Refining a minibinder against a fungal lipid transfer protein

The target is the phosphatidylglycerol/phosphatidylinositol transfer protein from Agaricomycetes.

Target sequence: MKSTFSVALLALIGAATSTVLPRSCPESSQFGVLTATPTNLKPGETFSINADFTCAVQQFNIVPKYLDYYIEVLENSNNGHEPPILLARRQFSGAHPLKDHFRIALPRTNYVAGAPYVVQLDVTYPINGTDGKPVFIQGGTEASLNITS

Starting binder sequence: MARIFPRLAPYEFDGEPVVLLSVRDEDGRIVGSVQADAPPSDALAALRRVSRDEPITEDDVEEARERARERLRRR

This is the structural model for those sequences.
Amino acid sequence: MKSTFSVALLALIGAATSTVLPRSCPESSQFGVLTATPTNLKPGETFSINADFTCAVQQFNIVPKYLDYYIEVLENSNNGHEPPILLARRQFSGAHPLKDHFRIALPRTNYVAGAPYVVQLDVTYPINGTDGKPVFIQGGTEASLNITS
Amino acid sequence: MARIFPRLAPYEFDGEPVVLLSVRDEDGRIVGSVQADAPPSDALAALRRVSRDEPITEDDVEEARERARERLRRR
């Protein structure tokens, strides 16, 4: 019952700032919806990254400042041995469309065969701190890649 | 591995290095972070907001903040 009230309160706050309500925004979209195209890649191949922040901004009131994109293997599968590979640091414009899109070549390096690589997006955004200063929070999302040689 | 842990942000914020307190899930993914020098109540609230599956305690946060201070002393 209280979780229903909390959802209703969040919706009232969010609805007051949004005029478009038919779109469903799952909680997994609060840090953006990330896609990589294509997902089957070889080192050196160019691919597109698209991050859609419509839900993050309009439903969850998360306005990104920094967008950091990496290639990495999830920690459970990485055994702590493969460091993340930086793709790009970008800033979110806040202008419509509420998206970030770019093309980049998959770095030419030694990939481990069969490893579960992802593009990781880390979104950094401020909230109001109790001392009147912004507090920076970082959340993330990922898209799977299949990297072959 | 610790569920909440300090790490150096991969890029500087406004030209300054920043230590983050990060939460990982059971798959080892970092699901969220907050700057380590935030007020304790703000850090706790932020990490609880970004962690969807398991409660985070004040003790968890304080342990991670102490490890963050230790890292800064070594710099």

All structures here are generated by a model, and all effects on binding are predicted from them rather than measured.

1. The L20P, A46K variant of the starting binder is predicted to lose much of its affinity. Originally, binder Leu20 grazes target Gln138, and binder Ala46 rests against target Ile137. The variant cannot be placed reliably on the target. Proline may disrupt the binder's second strand, and lysine may suit a hydrophobic neighbor poorly, but the two effects cannot be separated. The starting design remains the incumbent, the best so far.

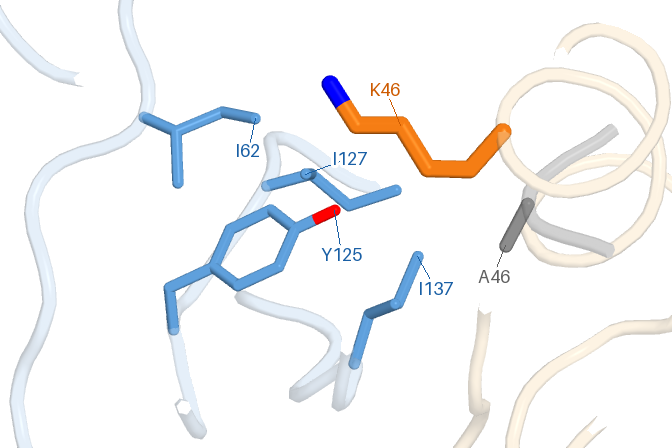
A46K near target Tyr125, Ile127 and Ile137, with the old side chain in gray, the new one in orange and target residues in blue. Here and below, any dashes link polar atoms that lie close in one sampled model; the text follows the consensus of the predictions, so the two can differ.

2. For binding to the target, V50L is predicted to be beneficial. In the binder's first helix, Val50 sits against target Phe31, whereas Leu50 lightly touches both target Phe31 and Ile137. The longer hydrophobic side chain may span this patch better, though such faint contacts are only a partial explanation. This design becomes the incumbent.

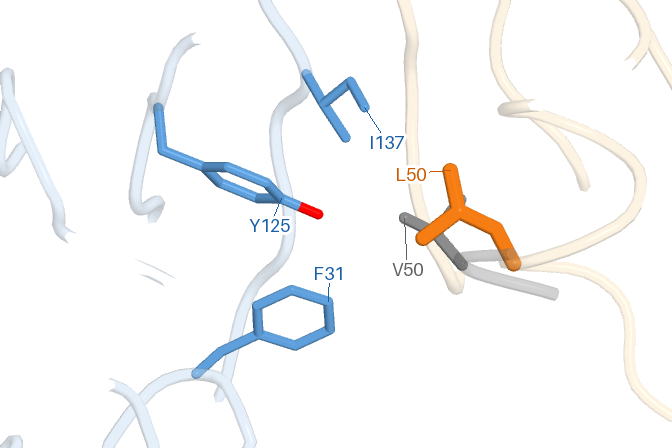
V50L beside target Phe31, Tyr125 and Ile137.

3. From what the model says, F13D with S33N likely diminishes binding greatly. Binder Phe13 nestles against target Tyr66, Thr124 and Phe136, while binder Ser33 pairs its backbone with that of target Gln138. No dependable pose emerges for the variant. Putting a charge on a largely aromatic surface is a plausible cause, although S33N may contribute. Neither mutation is kept.

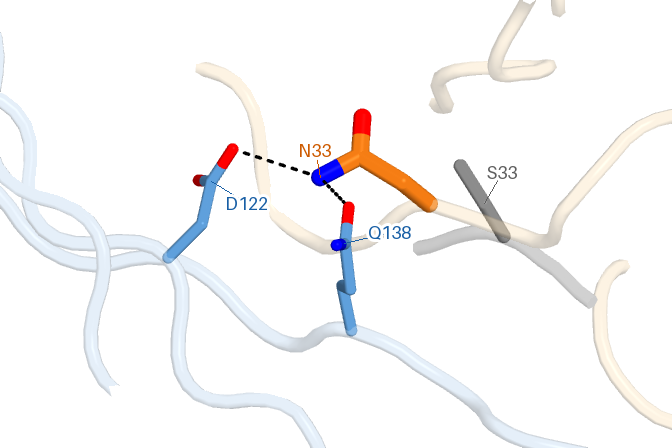
S33N with target Asp122 and Gln138.

4. Together, Y11R, S33V, Q35L and L50P in the binder are expected to lower affinity sharply. In the incumbent, Tyr11 contacts target Asp68, Arg89 and Gln138, and binder Ser33 and Gln35 form backbone hydrogen bonds with target Gln138 and Phe136. The variant's placement is too uncertain to assign new contacts. Arginine could be repelled by target Arg89, and proline could distort the binder's helix, but no single cause is isolated. The incumbent stands.

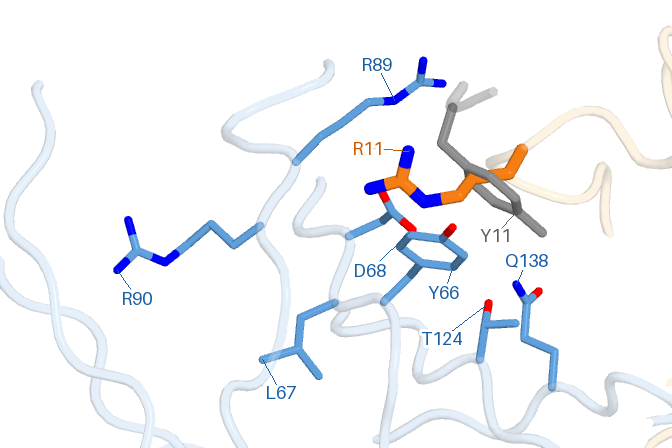
Y11R among target Asp68, Arg89 and Gln138.

5. The next entry is R29M, G32N, A46L and L50F, and its computed effect is strongly unfavorable for binding. Binder position 29 trades a salt bridge to target Glu142 for contact with target Leu74. Binder Asn32 brushes target Phe31 and Ile137 through Gly139, where glycine only grazes Gln138. Binder Leu46 and Phe50 both lean on target Ile137, so the enlarged side chains may crowd one another. All four mutations are dropped.

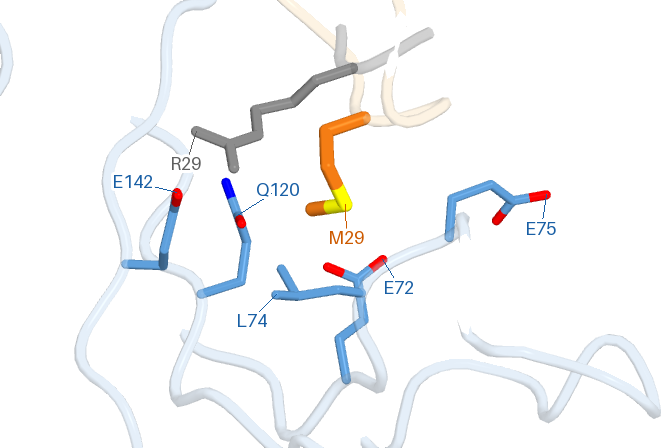
R29M near target Leu74, Glu75 and Glu142.

6. In this binder, Y11V with R52G boosts predicted binding. Binder Val11 retains contact with target Arg89 but gives up tyrosine's contact with target Asp68 and its hydrogen bond to target Gln138. Binder position 52 loses a marginal contact with target Glu27. These losses do not explain the gain, and neither mutation can be credited alone. Both enter the incumbent.

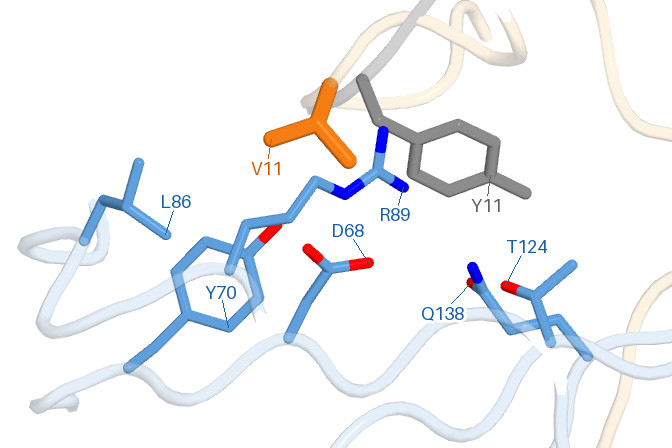
Y11V with target Asp68, Leu86, Arg89 and Gln138.

7. The L50D variant of the binder loses a great deal of modelled affinity. In the incumbent, Leu50 lies against target Ile137, while aspartate makes no lasting contact. Because this is a single mutation, the loss can be traced to one position. The likely reason is that a short, charged side chain prefers water to this hydrophobic patch. Leucine stays.

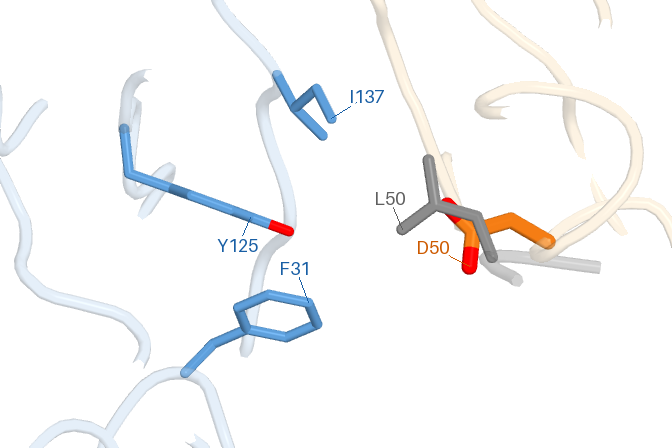
L50D beside target Phe31, Tyr125 and Ile137.

8. For binding to the target, P39H with D42L is predicted to be detrimental. Binder Asp42 hydrogen-bonds to both the backbone and side chain of target Thr130. Leucine cannot make those bonds and settles against target Ile127 and Val135. Binder position 39 shifts from target Asp131 to Thr130, and binder Ala46 loses target Ile137. The new packing apparently fails to make up for what is lost, and the incumbent is unchanged.

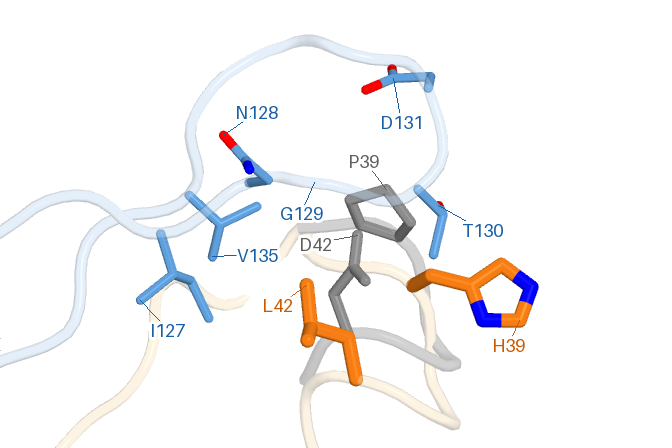
D42L and P39H near target Ile127, Thr130, Asp131 and Val135.

9. According to the model, E12F with D42L likely weakens binding severely. The backbone hydrogen bond from binder Glu12 to target Arg89 gives way to a glancing contact. Binder Leu42 touches target Gly129 but again lacks the bonds to target Thr130, and binder Pro39 leaves target Asp131. Losing hydrogen bonds at two separate sites may explain the size of the drop. The design is set aside.

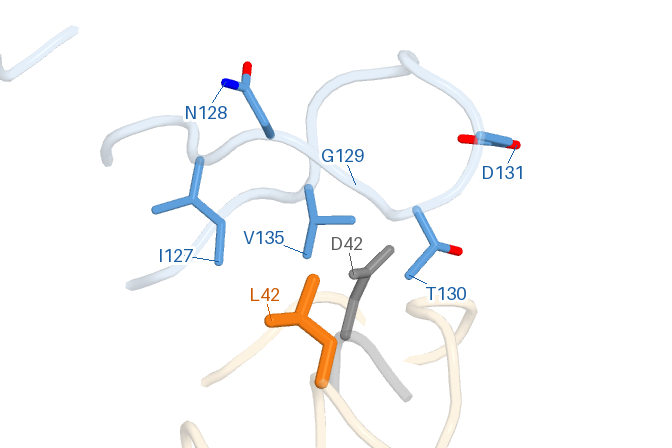
D42L with target Gly129, Thr130, Asp131 and Val135.

10. P10I and D42T in the binder are expected to lower affinity substantially. Binder Thr42 keeps contact with target Val135 but, despite its hydroxyl, forms no bond to target Thr130. Binder position 10 leaves target Tyr70 and takes over the backbone bond to target Arg89 from binder Glu12, while binder Phe13 exchanges target Thr124 for Gln91. This suggests that proline helps hold the loop in position, though either mutation could drive the loss. Neither is carried forward.

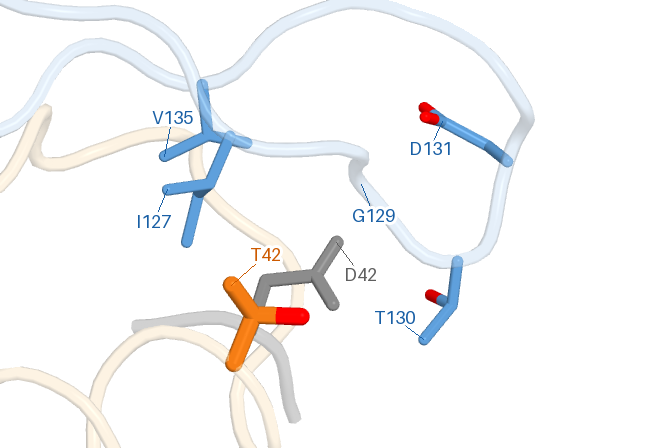
D42T near target Gly129, Thr130 and Val135.

11. For the entry R7N, E12L, V34M and L50F, the predicted effect on binding is highly unfavorable. Binder positions 7 and 12 lose their hydrogen bonds to target Gln138 and Arg89, respectively. Binder Met34 now presses on target Ile137, and binder Phe50 on target Phe31 and Ile137. The added hydrophobic contact seems insufficient to offset the lost bonds, or may itself crowd the site. The incumbent holds.

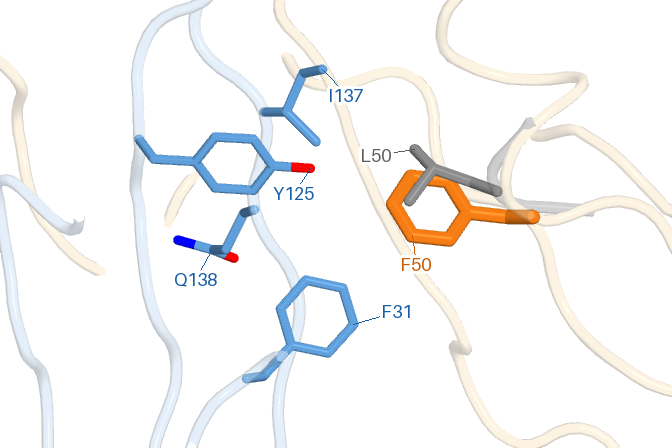
L50F beside target Phe31, Tyr125 and Ile137.

12. In this binder, R29M alone does not appreciably alter predicted binding. The salt bridge from binder Arg29 to target Glu142 is replaced by methionine contacts with target Leu74 and Asn76, apparently an even trade. By itself, then, R29M probably does not account for the loss in design 5. The incumbent keeps arginine.

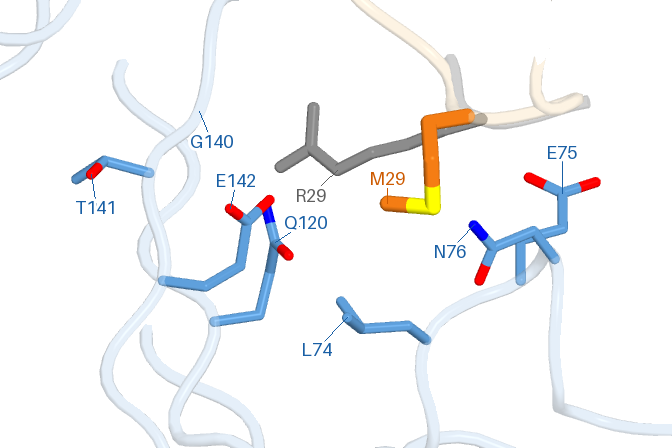
R29M with target Leu74, Asn76 and Glu142.

13. The A2R, V11Q, S41E, P55G variant is predicted to gain affinity. Binder Gln11 reaches target Asp68 as well as Arg89. Binder Glu41 lies against target Thr130 and hydrogen-bonds to it, whereas serine scarcely reaches it. Binder positions 2 and 55 have no stable target contact before or after. The longer polar side chains at 11 and 41 offer a plausible explanation, but no mutation is isolated. All four join the incumbent.

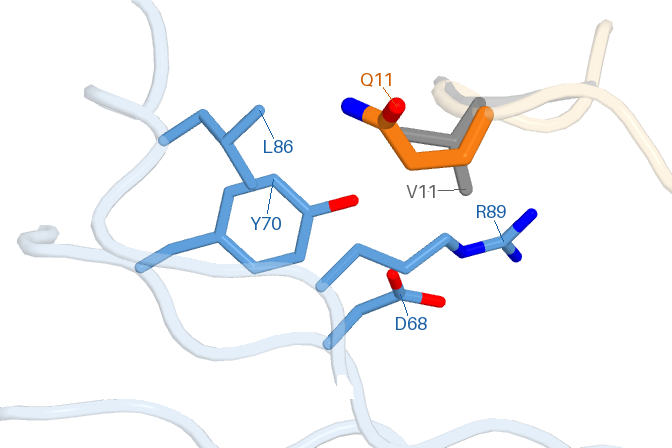
V11Q among target Asp68, Tyr70, Leu86 and Arg89.

14. For binding to the target, F13N is computed to be detrimental. Asparagine keeps none of the ring's contacts with target Tyr66, Thr124 and Phe136. Its binder neighbors also let go: Gln11 of target Asp68, Glu12 of target Arg89, and Asp14 of its salt bridge to target Lys65. Binder Phe13 therefore appears to anchor the whole loop, and it is retained.

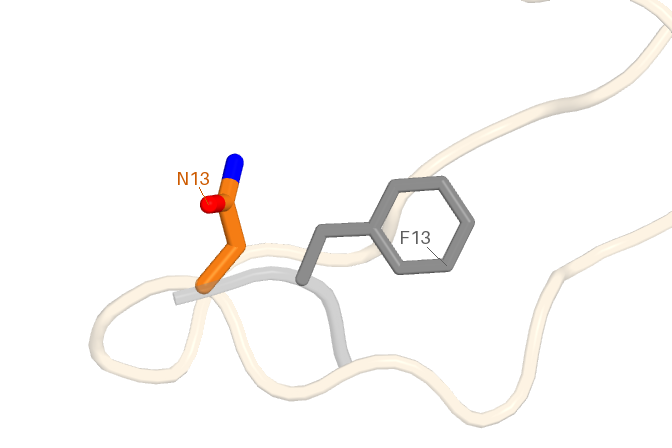
F13N, with the old binder laid onto the new pose and no target residue close enough to draw.

15. From what the model says, Q11L likely has little effect on binding. Binder Leu11 preserves the contacts with target Asp68 and Arg89 and adds target Leu86. The position seems to accept a medium-sized side chain whether polar or hydrophobic, and the extra contact brings no clear benefit. Glutamine remains in the incumbent.

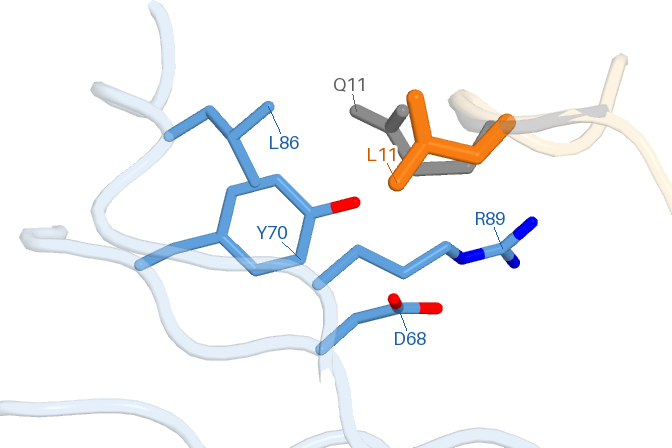
Q11L near target Asp68, Leu86 and Arg89.

16. E41K and L50N in the binder are expected to lower affinity greatly. Binder Lys41 loses the hold that glutamate has on target Thr130. Binder Asn50 touches target Phe31 and hydrogen-bonds to target Tyr125, but gives up target Ile137. A polar group on this hydrophobic patch may be costly, as design 7 suggests, although lysine could share the responsibility. Both mutations are discarded.

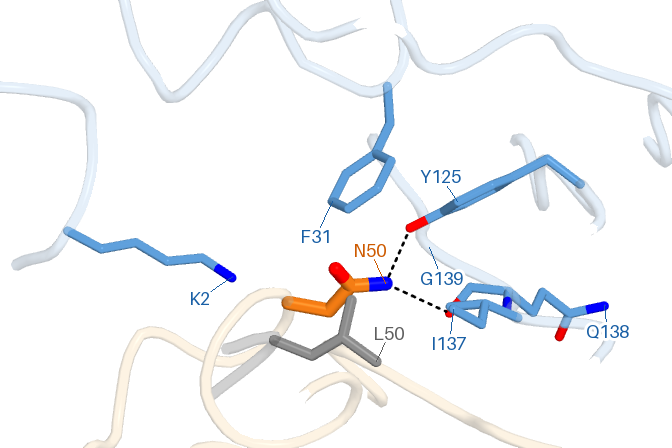
L50N beside target Phe31, Tyr125 and Ile137.

Design 13 is the overall best and is predicted to bind far better than the start, with a confidently modelled interface. Relative to the starting binder, it carries A2R, Y11Q, S41E, V50L, R52G and P55G.

Final binder sequence: MRRIFPRLAPQEFDGEPVVLLSVRDEDGRIVGSVQADAPPEDALAALRRLSGDEGITEDDVEEARERARERLRRR

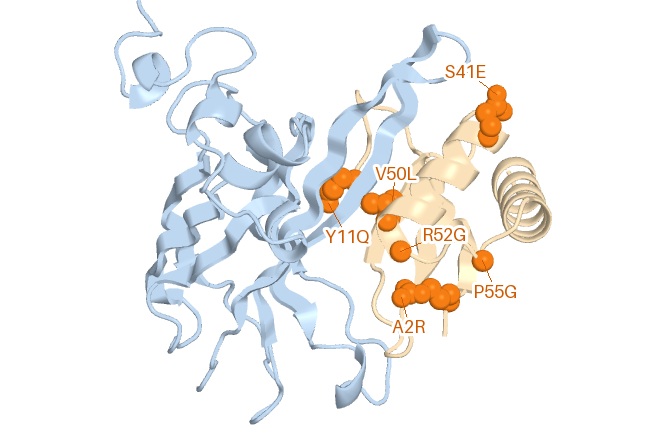
The whole final complex, with the target in pale blue, the binder in pale orange and side chains that differ from the start as orange spheres.

The predictions favor a binder that holds this target with a loop, a strand and a helix. In the loop, they favor an aromatic Phe13 against target Tyr66, Thr124 and Phe136. Nearby, the best design keeps binder Pro10, the Glu12 backbone bond to target Arg89 and the Asp14 salt bridge to target Lys65. In the strand, binder Ser33 and Gln35 pair with the backbone of target Gln138 and Phe136, although neither is tested alone.

In the binder's helix, the predictions favor leucine at position 50 beside target Ile137, and Glu41 and Asp42 hydrogen-bonded to target Thr130. Binder position 11 accepts glutamine or leucine, and position 29 arginine or methionine. The clearest things to avoid are a small polar residue at 13 and a negative charge at 50. Evidence from combined mutations also argues, less firmly, against replacing binder Asp42, enlarging binder Ala46, or introducing proline into the binder's strands or helix.